The target is 8-oxo-dGTP diphosphatase from Parasutterella.

Target sequence: MTKLTEVSVAVVFDGKGRFLMTSRPEGKVYAGYWEFPGGKIEPGETAEDAIRREMREELGAEIFDCKEVKTSVFTYPHATVHLHFIQCRLKSGAIKALEGQEFKFVTMEDLPEPILPATVPELEVVTACRL

Starting minibinder: GYYYFPDVYGNGDDDTYFYYRLGAAYEAASREEQKLIIKLLKILYRNRNSPRYEEIKSKTREALEAAKKGEVDFFKELKKIIKQAQ

Predicted starting complex, target first:
Amino acid sequence: MTKLTEVSVAVVFDGKGRFLMTSRPEGKVYAGYWEFPGGKIEPGETAEDAIRREMREELGAEIFDCKEVKTSVFTYPHATVHLHFIQCRLKSGAIKALEGQEFKFVTMEDLPEPILPATVPELEVVTACRL
Amino acid sequence: GYYYFPDVYGNGDDDTYFYYRLGAAYEAASREEQKLIIKLLKILYRNRNSPRYEEIKSKTREALEAAKKGEVDFFKELKKIIKQAQ
């Protein structure tokens, strides 16, 4: 059995009908490509815990009213990835690009480009969000 | 940040598989072709509460399948689908 990786992905709403996307920083694979915030769920964390930690670490930001809206499972030759999609609200305050990334509040009508290929199917999740 | 490639099967419903195939096409596409996929995603979103949603998906799925068989150019078919849906 291949290793199972638990990943949390957030759709973070600003309260104005927009959601947050971030670009990958220089020096990373796919530098300059836009994605949702997220990362691996660490031992002892819930999916929401992971997003809260990632938002603090990457953007210096706090979130609230988090709700899991979808999960997906993708199987690679060497791993299985279990994705947890979380809708959240952004708590007011400054966002800081702490890891050299850019960030932008967008809508489905005003998506940034280029989008990380892995993020393209994730955009469907916005239809499941109720914020 | 995290990424993965789509030469694997999703274990989700038909919607998950459909959007995964669009992601794979996007990764392989030229910059101009990527813009067409983004435009399709916008159109699908606009129609999410309409019978047109399943209609547009069905036509796109047919184009993906025909392209896999070498019968058509996927992006040429996608342009037609987008034009009809606007």

None of these binders has been made or tested, so every structure and binding effect is a prediction.

Round 1 is Y19V, which our computational screen predicts will weaken binding greatly. In the binder's first helix, Y19 rests against target P121 and E124. Valine keeps only the P121 contact, and new contacts at binder Y2 and Y4 don't compensate. Its shorter reach is a plausible cause, as is its β-branched shape, which suits helices poorly.

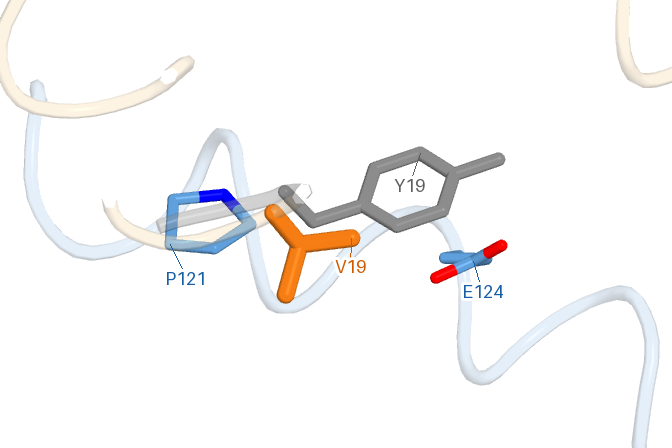
Y19V beside target P121 and E124, with the old side chain in gray, the new one in orange and target residues in blue. Each close-up shows one of several predicted models, with close polar atoms joined by dashes; the text follows the consensus of the predictions, so the two can differ.

Round 2, Y3W with E27I: probably a large impairment. In the binder's N-terminal loop, Y3 lies against target V29 and L116, whereas the bulkier tryptophan finds no stable contact. In helix 1, isoleucine retains E27's packing on target P117 but cannot hydrogen-bond to target Y30. Either loss could be responsible.

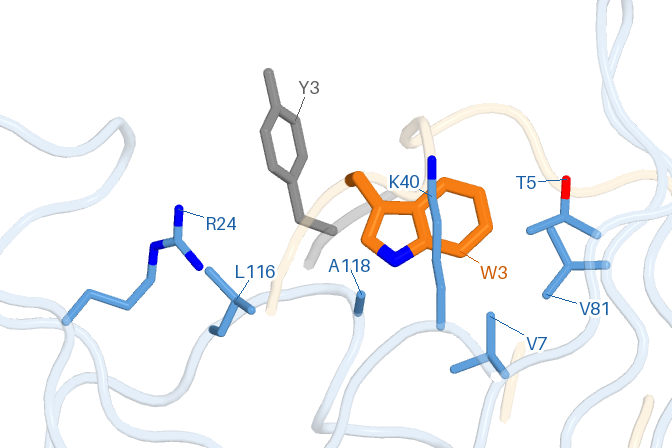
Y3W with nearby target residues, including V7, R24, V81 and L116.

Given Q34F in round 3, the binder is expected to bind far worse. Q34, in helix 2, only grazes target P114. With phenylalanine there, the binder has no reliably predicted placement, so contacts can't tell us why.

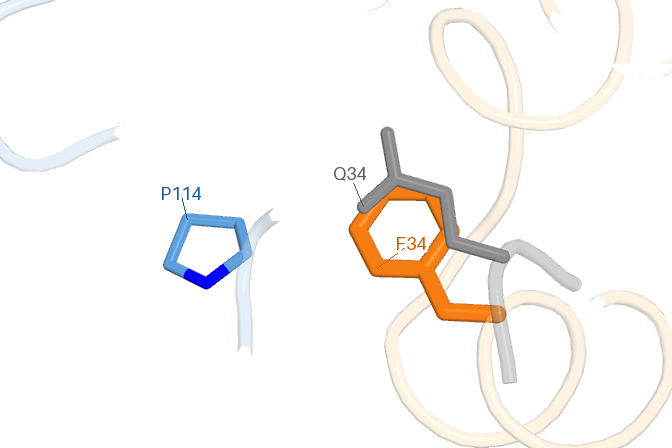
Q34F next to target P114.

In round 4, N11G is predicted to leave binding about the same. Neither residue at this loop position holds on to the target, and added packing from binder Y2 and F5 brings no clear benefit. The starting design remains the parent.

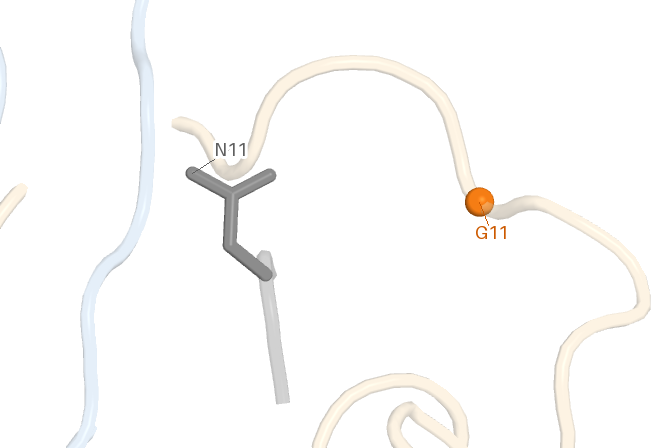
N11G, with the old binder overlaid on the new pose and no target residue close enough to draw.

Round 5, Y45D: probably a wash. Y45, in helix 2, leans on target M108 and T127. Aspartate still touches M108, hydrogen-bonds to T127 and forms a salt bridge with target R130. However, it sits near the negative target E109, while binder R48 ends up near the positive R130. The attractions and repulsions may cancel, and the mutation isn't kept.

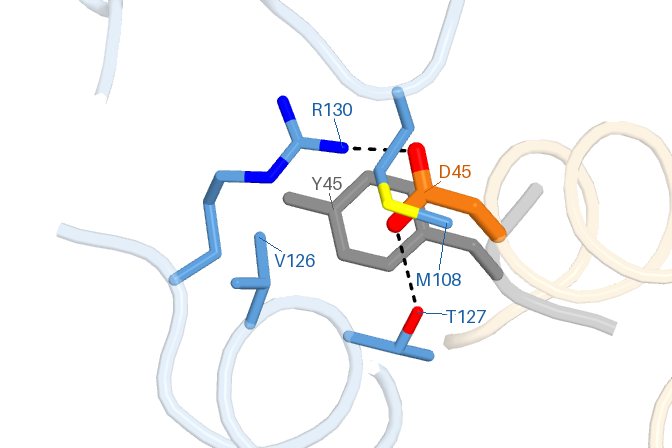
Y45D among target M108, V126, T127 and R130.

With Y2M and Y26V in round 6, the binder is expected to bind much less well. Loop residue Y2 covers target V7 and V81, but methionine merely brushes target R24 and E35. In helix 1, Y26 packs against target I115, P117 and V120 and hydrogen-bonds to the I115 backbone. Valine loses both interactions with I115, although binder Q34 picks up a bond to that backbone. Both tyrosines look useful, but their effects can't be separated here.

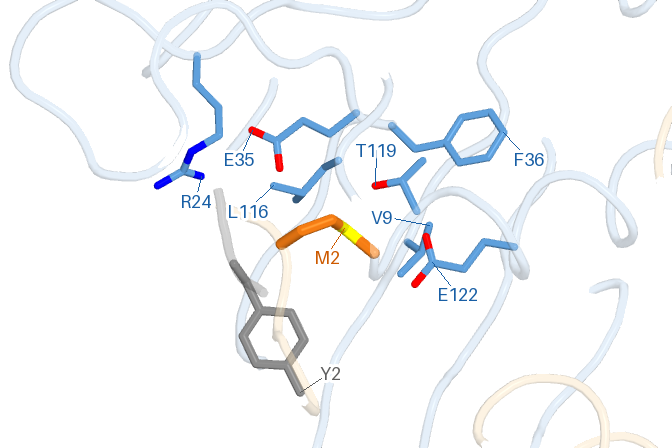
Y2M with surrounding target residues, including R24, E35 and L116.

For round 7, Y20L, the screen predicts essentially unchanged binding. Y20, in helix 1, sits against target F74, and leucine touches both F74 and target P121. A nonaromatic hydrophobic side chain seems adequate on this patch, though it doesn't displace the parent.

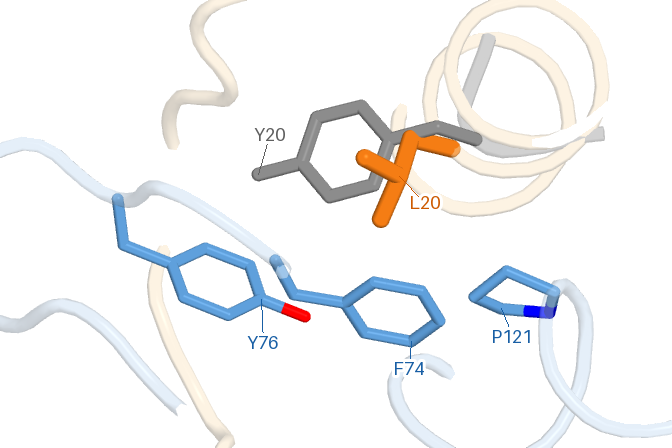
Y20L near target F74, Y76 and P121.

Round 8, Y19I plus K35G: a major setback is likely. Isoleucine preserves the contacts with target P121 and E124. In helix 2, glycine gives up K35's faint contact with target E113, and binder R31 leaves target P114. New contacts elsewhere, including a salt bridge from binder K57 to target E124, don't rescue it. Both substitutions could destabilize their helices, and the result fits round 1's hint that position 19 dislikes β-branching.

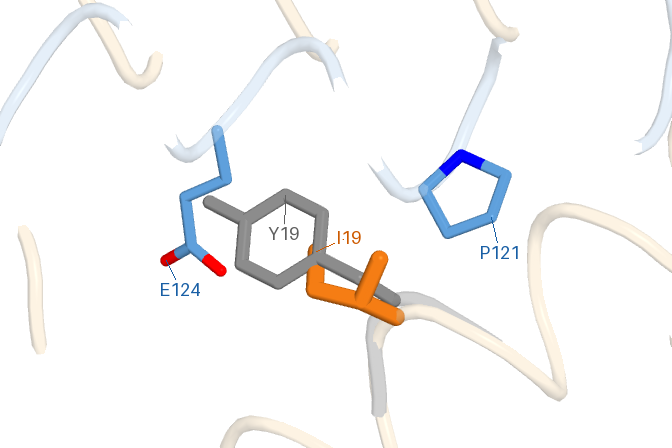
Y19I beside target P121 and E124.

If the binder gets L22K and R48H in round 9, it is predicted to bind far worse. L22, in helix 1, skims target V120, while lysine makes no lasting contact. Loop residue R48 packs against target T127, while histidine hardly reaches T127 or target R130. The binder also shifts, losing Y26's bond to the target I115 backbone and Y20's contact with target F74. A charge beside a hydrophobic patch could be the trigger, but neither mutation is tested alone.

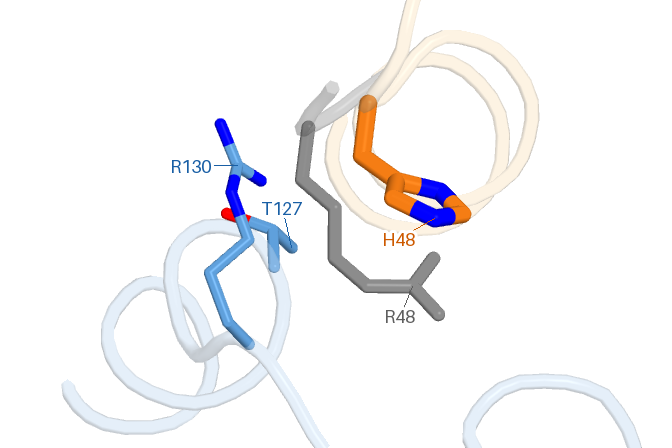
R48H near target T127 and R130, with the old binder overlaid on the new pose.

Round 10 combines Q34M and I37V in helix 2, and predicted binding hardly moves. Methionine keeps glutamine's glancing contact with target P114 and adds one with target Y33. Valine just reaches target V120, where isoleucine has no steady partner. These positions appear peripheral, and the parent stays.

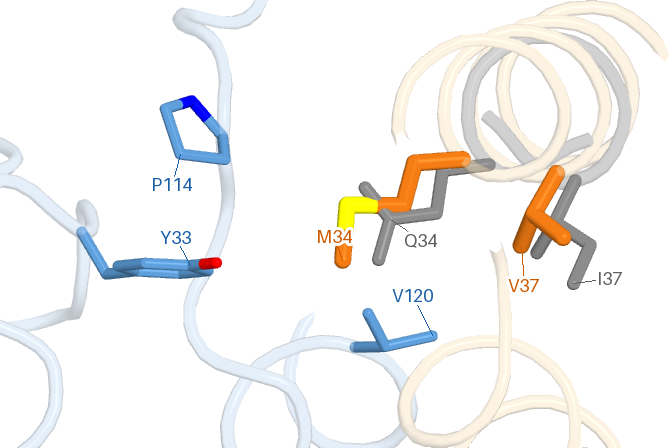
Q34M and I37V with target Y33, P114 and V120.

Round 11, D15N: probable improvement. D15, in helix 1, has no stable target contact, but asparagine hydrogen-bonds to target E124. Replacing a carboxylate with a neutral amide plausibly removes repulsion while supplying a donor. Binder V8 also gains a backbone-to-backbone bond with target T75, binder Y9 meets target F74, and binder T16 bonds to target K70, although binder E27 loses its bond to target Y30. The D15N design becomes the parent.

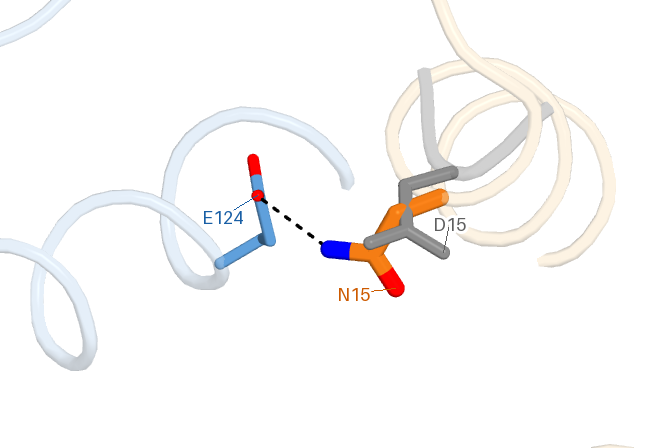
D15N next to target E124.

Add I56V to that parent in round 12, and it is expected to bind no differently. Neither side chain engages the target from this spot in helix 3, so trimming a methyl group seems immaterial. It isn't carried forward.

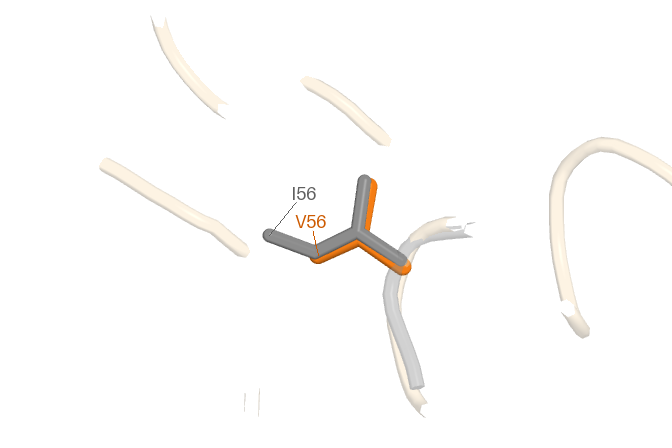
I56V, with no target residue near enough to show.

In round 13, K42R is computed to weaken binding sharply. K42, in helix 2, lies along target E109, whereas arginine lies against target M108, and the pose moves. Binder E27 regains its bond to target Y30, but binder Y2 leaves target V81 and binder Y3 leaves target Y30 and L116. The charge is unchanged, so the larger guanidinium group may be what unseats the binder.

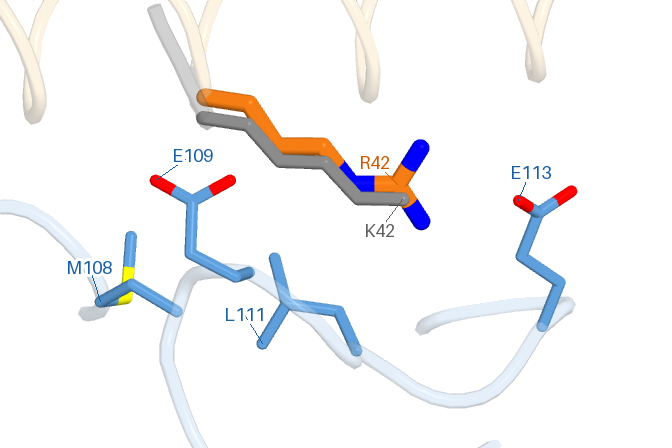
K42R among target M108, E109, L111 and E113.

Round 14, N11E: probable impairment. This loop position goes from no stable contact to a light touch on target V73. Meanwhile, binder G1 loses its backbone hydrogen bond to target E35, and binder Y2 comes off target V7 and K40. Those losses may explain the decline, though the contacts don't show how glutamate causes them.

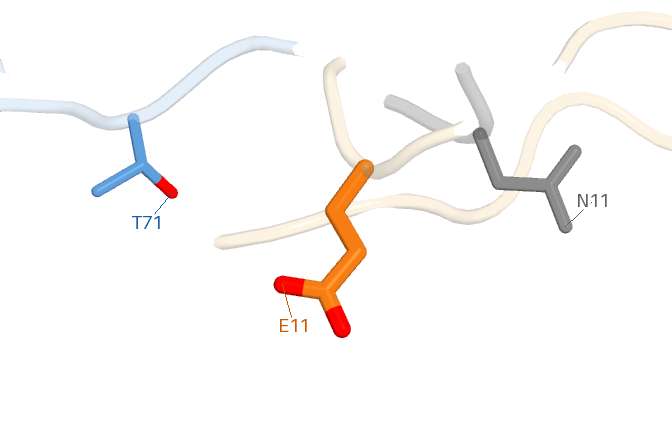
N11E near target T71, with the old binder overlaid on the new pose.

Given V8A and Y20F in round 15, the binder is predicted to bind worse. Phenylalanine maintains the packing on target F74. In the loop, V8's backbone bond to target T75 dwindles to a faint contact with alanine, and the same G1 and Y2 contacts disappear as in round 14. Since position 20 tolerates leucine, a change in loop shape from V8A is the likelier cause, but it isn't isolated.

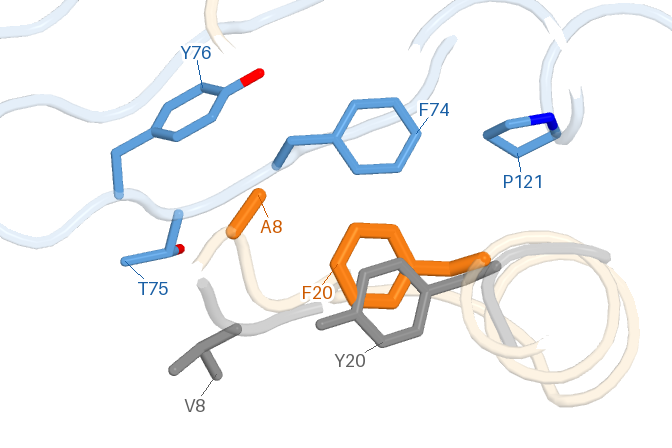
Y20F and V8A with target F74, T75, Y76 and P121.

Round 16 is G23Y, for which the screen predicts much weaker binding. G23, in helix 1, is in marginal contact with target P117, V120 and P121. Tyrosine packs against target P117, A118 and P121, yet those G1 and Y2 contacts vanish again. Binder F5 already occupies that patch, so another ring may crowd the N-terminal loop. The parent still carries only D15N.

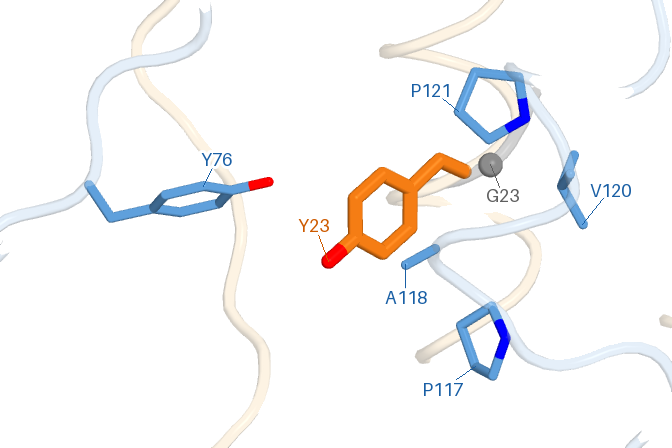
G23Y among target Y76, P117, A118, V120 and P121.

Round 17, F5L with Y19F: a likely improvement. In the loop, leucine keeps F5's contacts with target P117 and A118 but releases target P121. F19 rests on target P121 and E124 as tyrosine does, suggesting that the ring matters more than the hydroxyl. Binder Y17 and Y20 gain contacts with target F74 and P121 respectively, and binder E27 bonds to target Y30 again. The interactions that binder V8, Y9 and N15 gained in round 11 are lost. Better packing of helix 1 may outweigh that, though neither mutation can take sole credit. Both are kept.

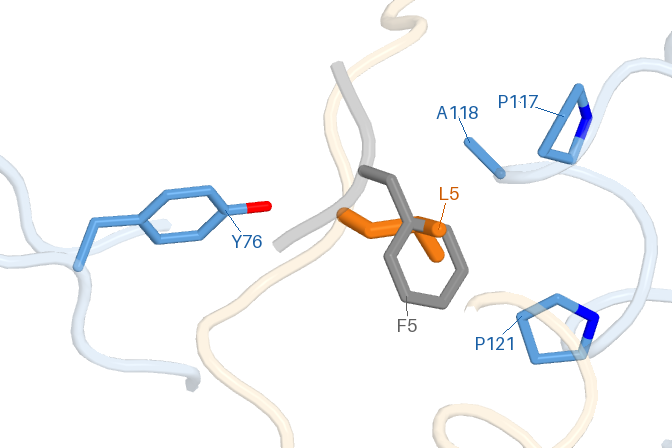
F5L beside target Y76, P117, A118 and P121.

The best design overall carries F5L, D15N and Y19F. It is predicted to bind far better than the start, with a confidently modelled interface.

Final sequence: GYYYLPDVYGNGDDNTYFFYRLGAAYEAASREEQKLIIKLLKILYRNRNSPRYEEIKSKTREALEAAKKGEVDFFKELKKIIKQAQ

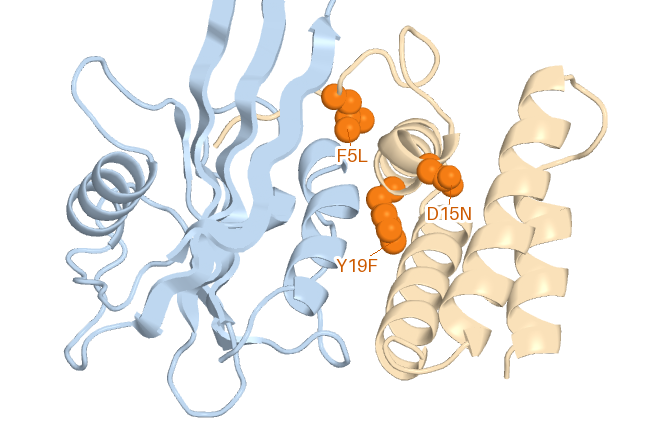
The whole final complex, with the target in pale blue, the binder in pale orange and side chains that differ from the start as orange spheres.

Against this target, the predictions favor a well-seated N-terminal loop: binder G1 bonded to target E35, Y2 on target V7, K40 and V81, Y3 on target V29, Y30 and L116, and a hydrophobic residue at position 5 on target P117 and A118. In helix 1, they favor neutral asparagine over aspartate at 15, an aromatic ring at 19, tyrosine or leucine at 20 for target F74, and glycine over tyrosine at 23. The best design also retains Y26 and E27, which hydrogen-bond to the target's I115 backbone and Y30. In helix 2, it keeps K42 and R46 against target E109, while position 45 accepts tyrosine or aspartate.

The predictions disfavor β-branched residues at binder position 19, phenylalanine at 34, arginine at 42 and glutamate at 11. They also argue against gaining local contacts at the expense of the N-terminal loop, since every variant that pulls binder Y2 or Y3 off its patch is predicted to bind worse.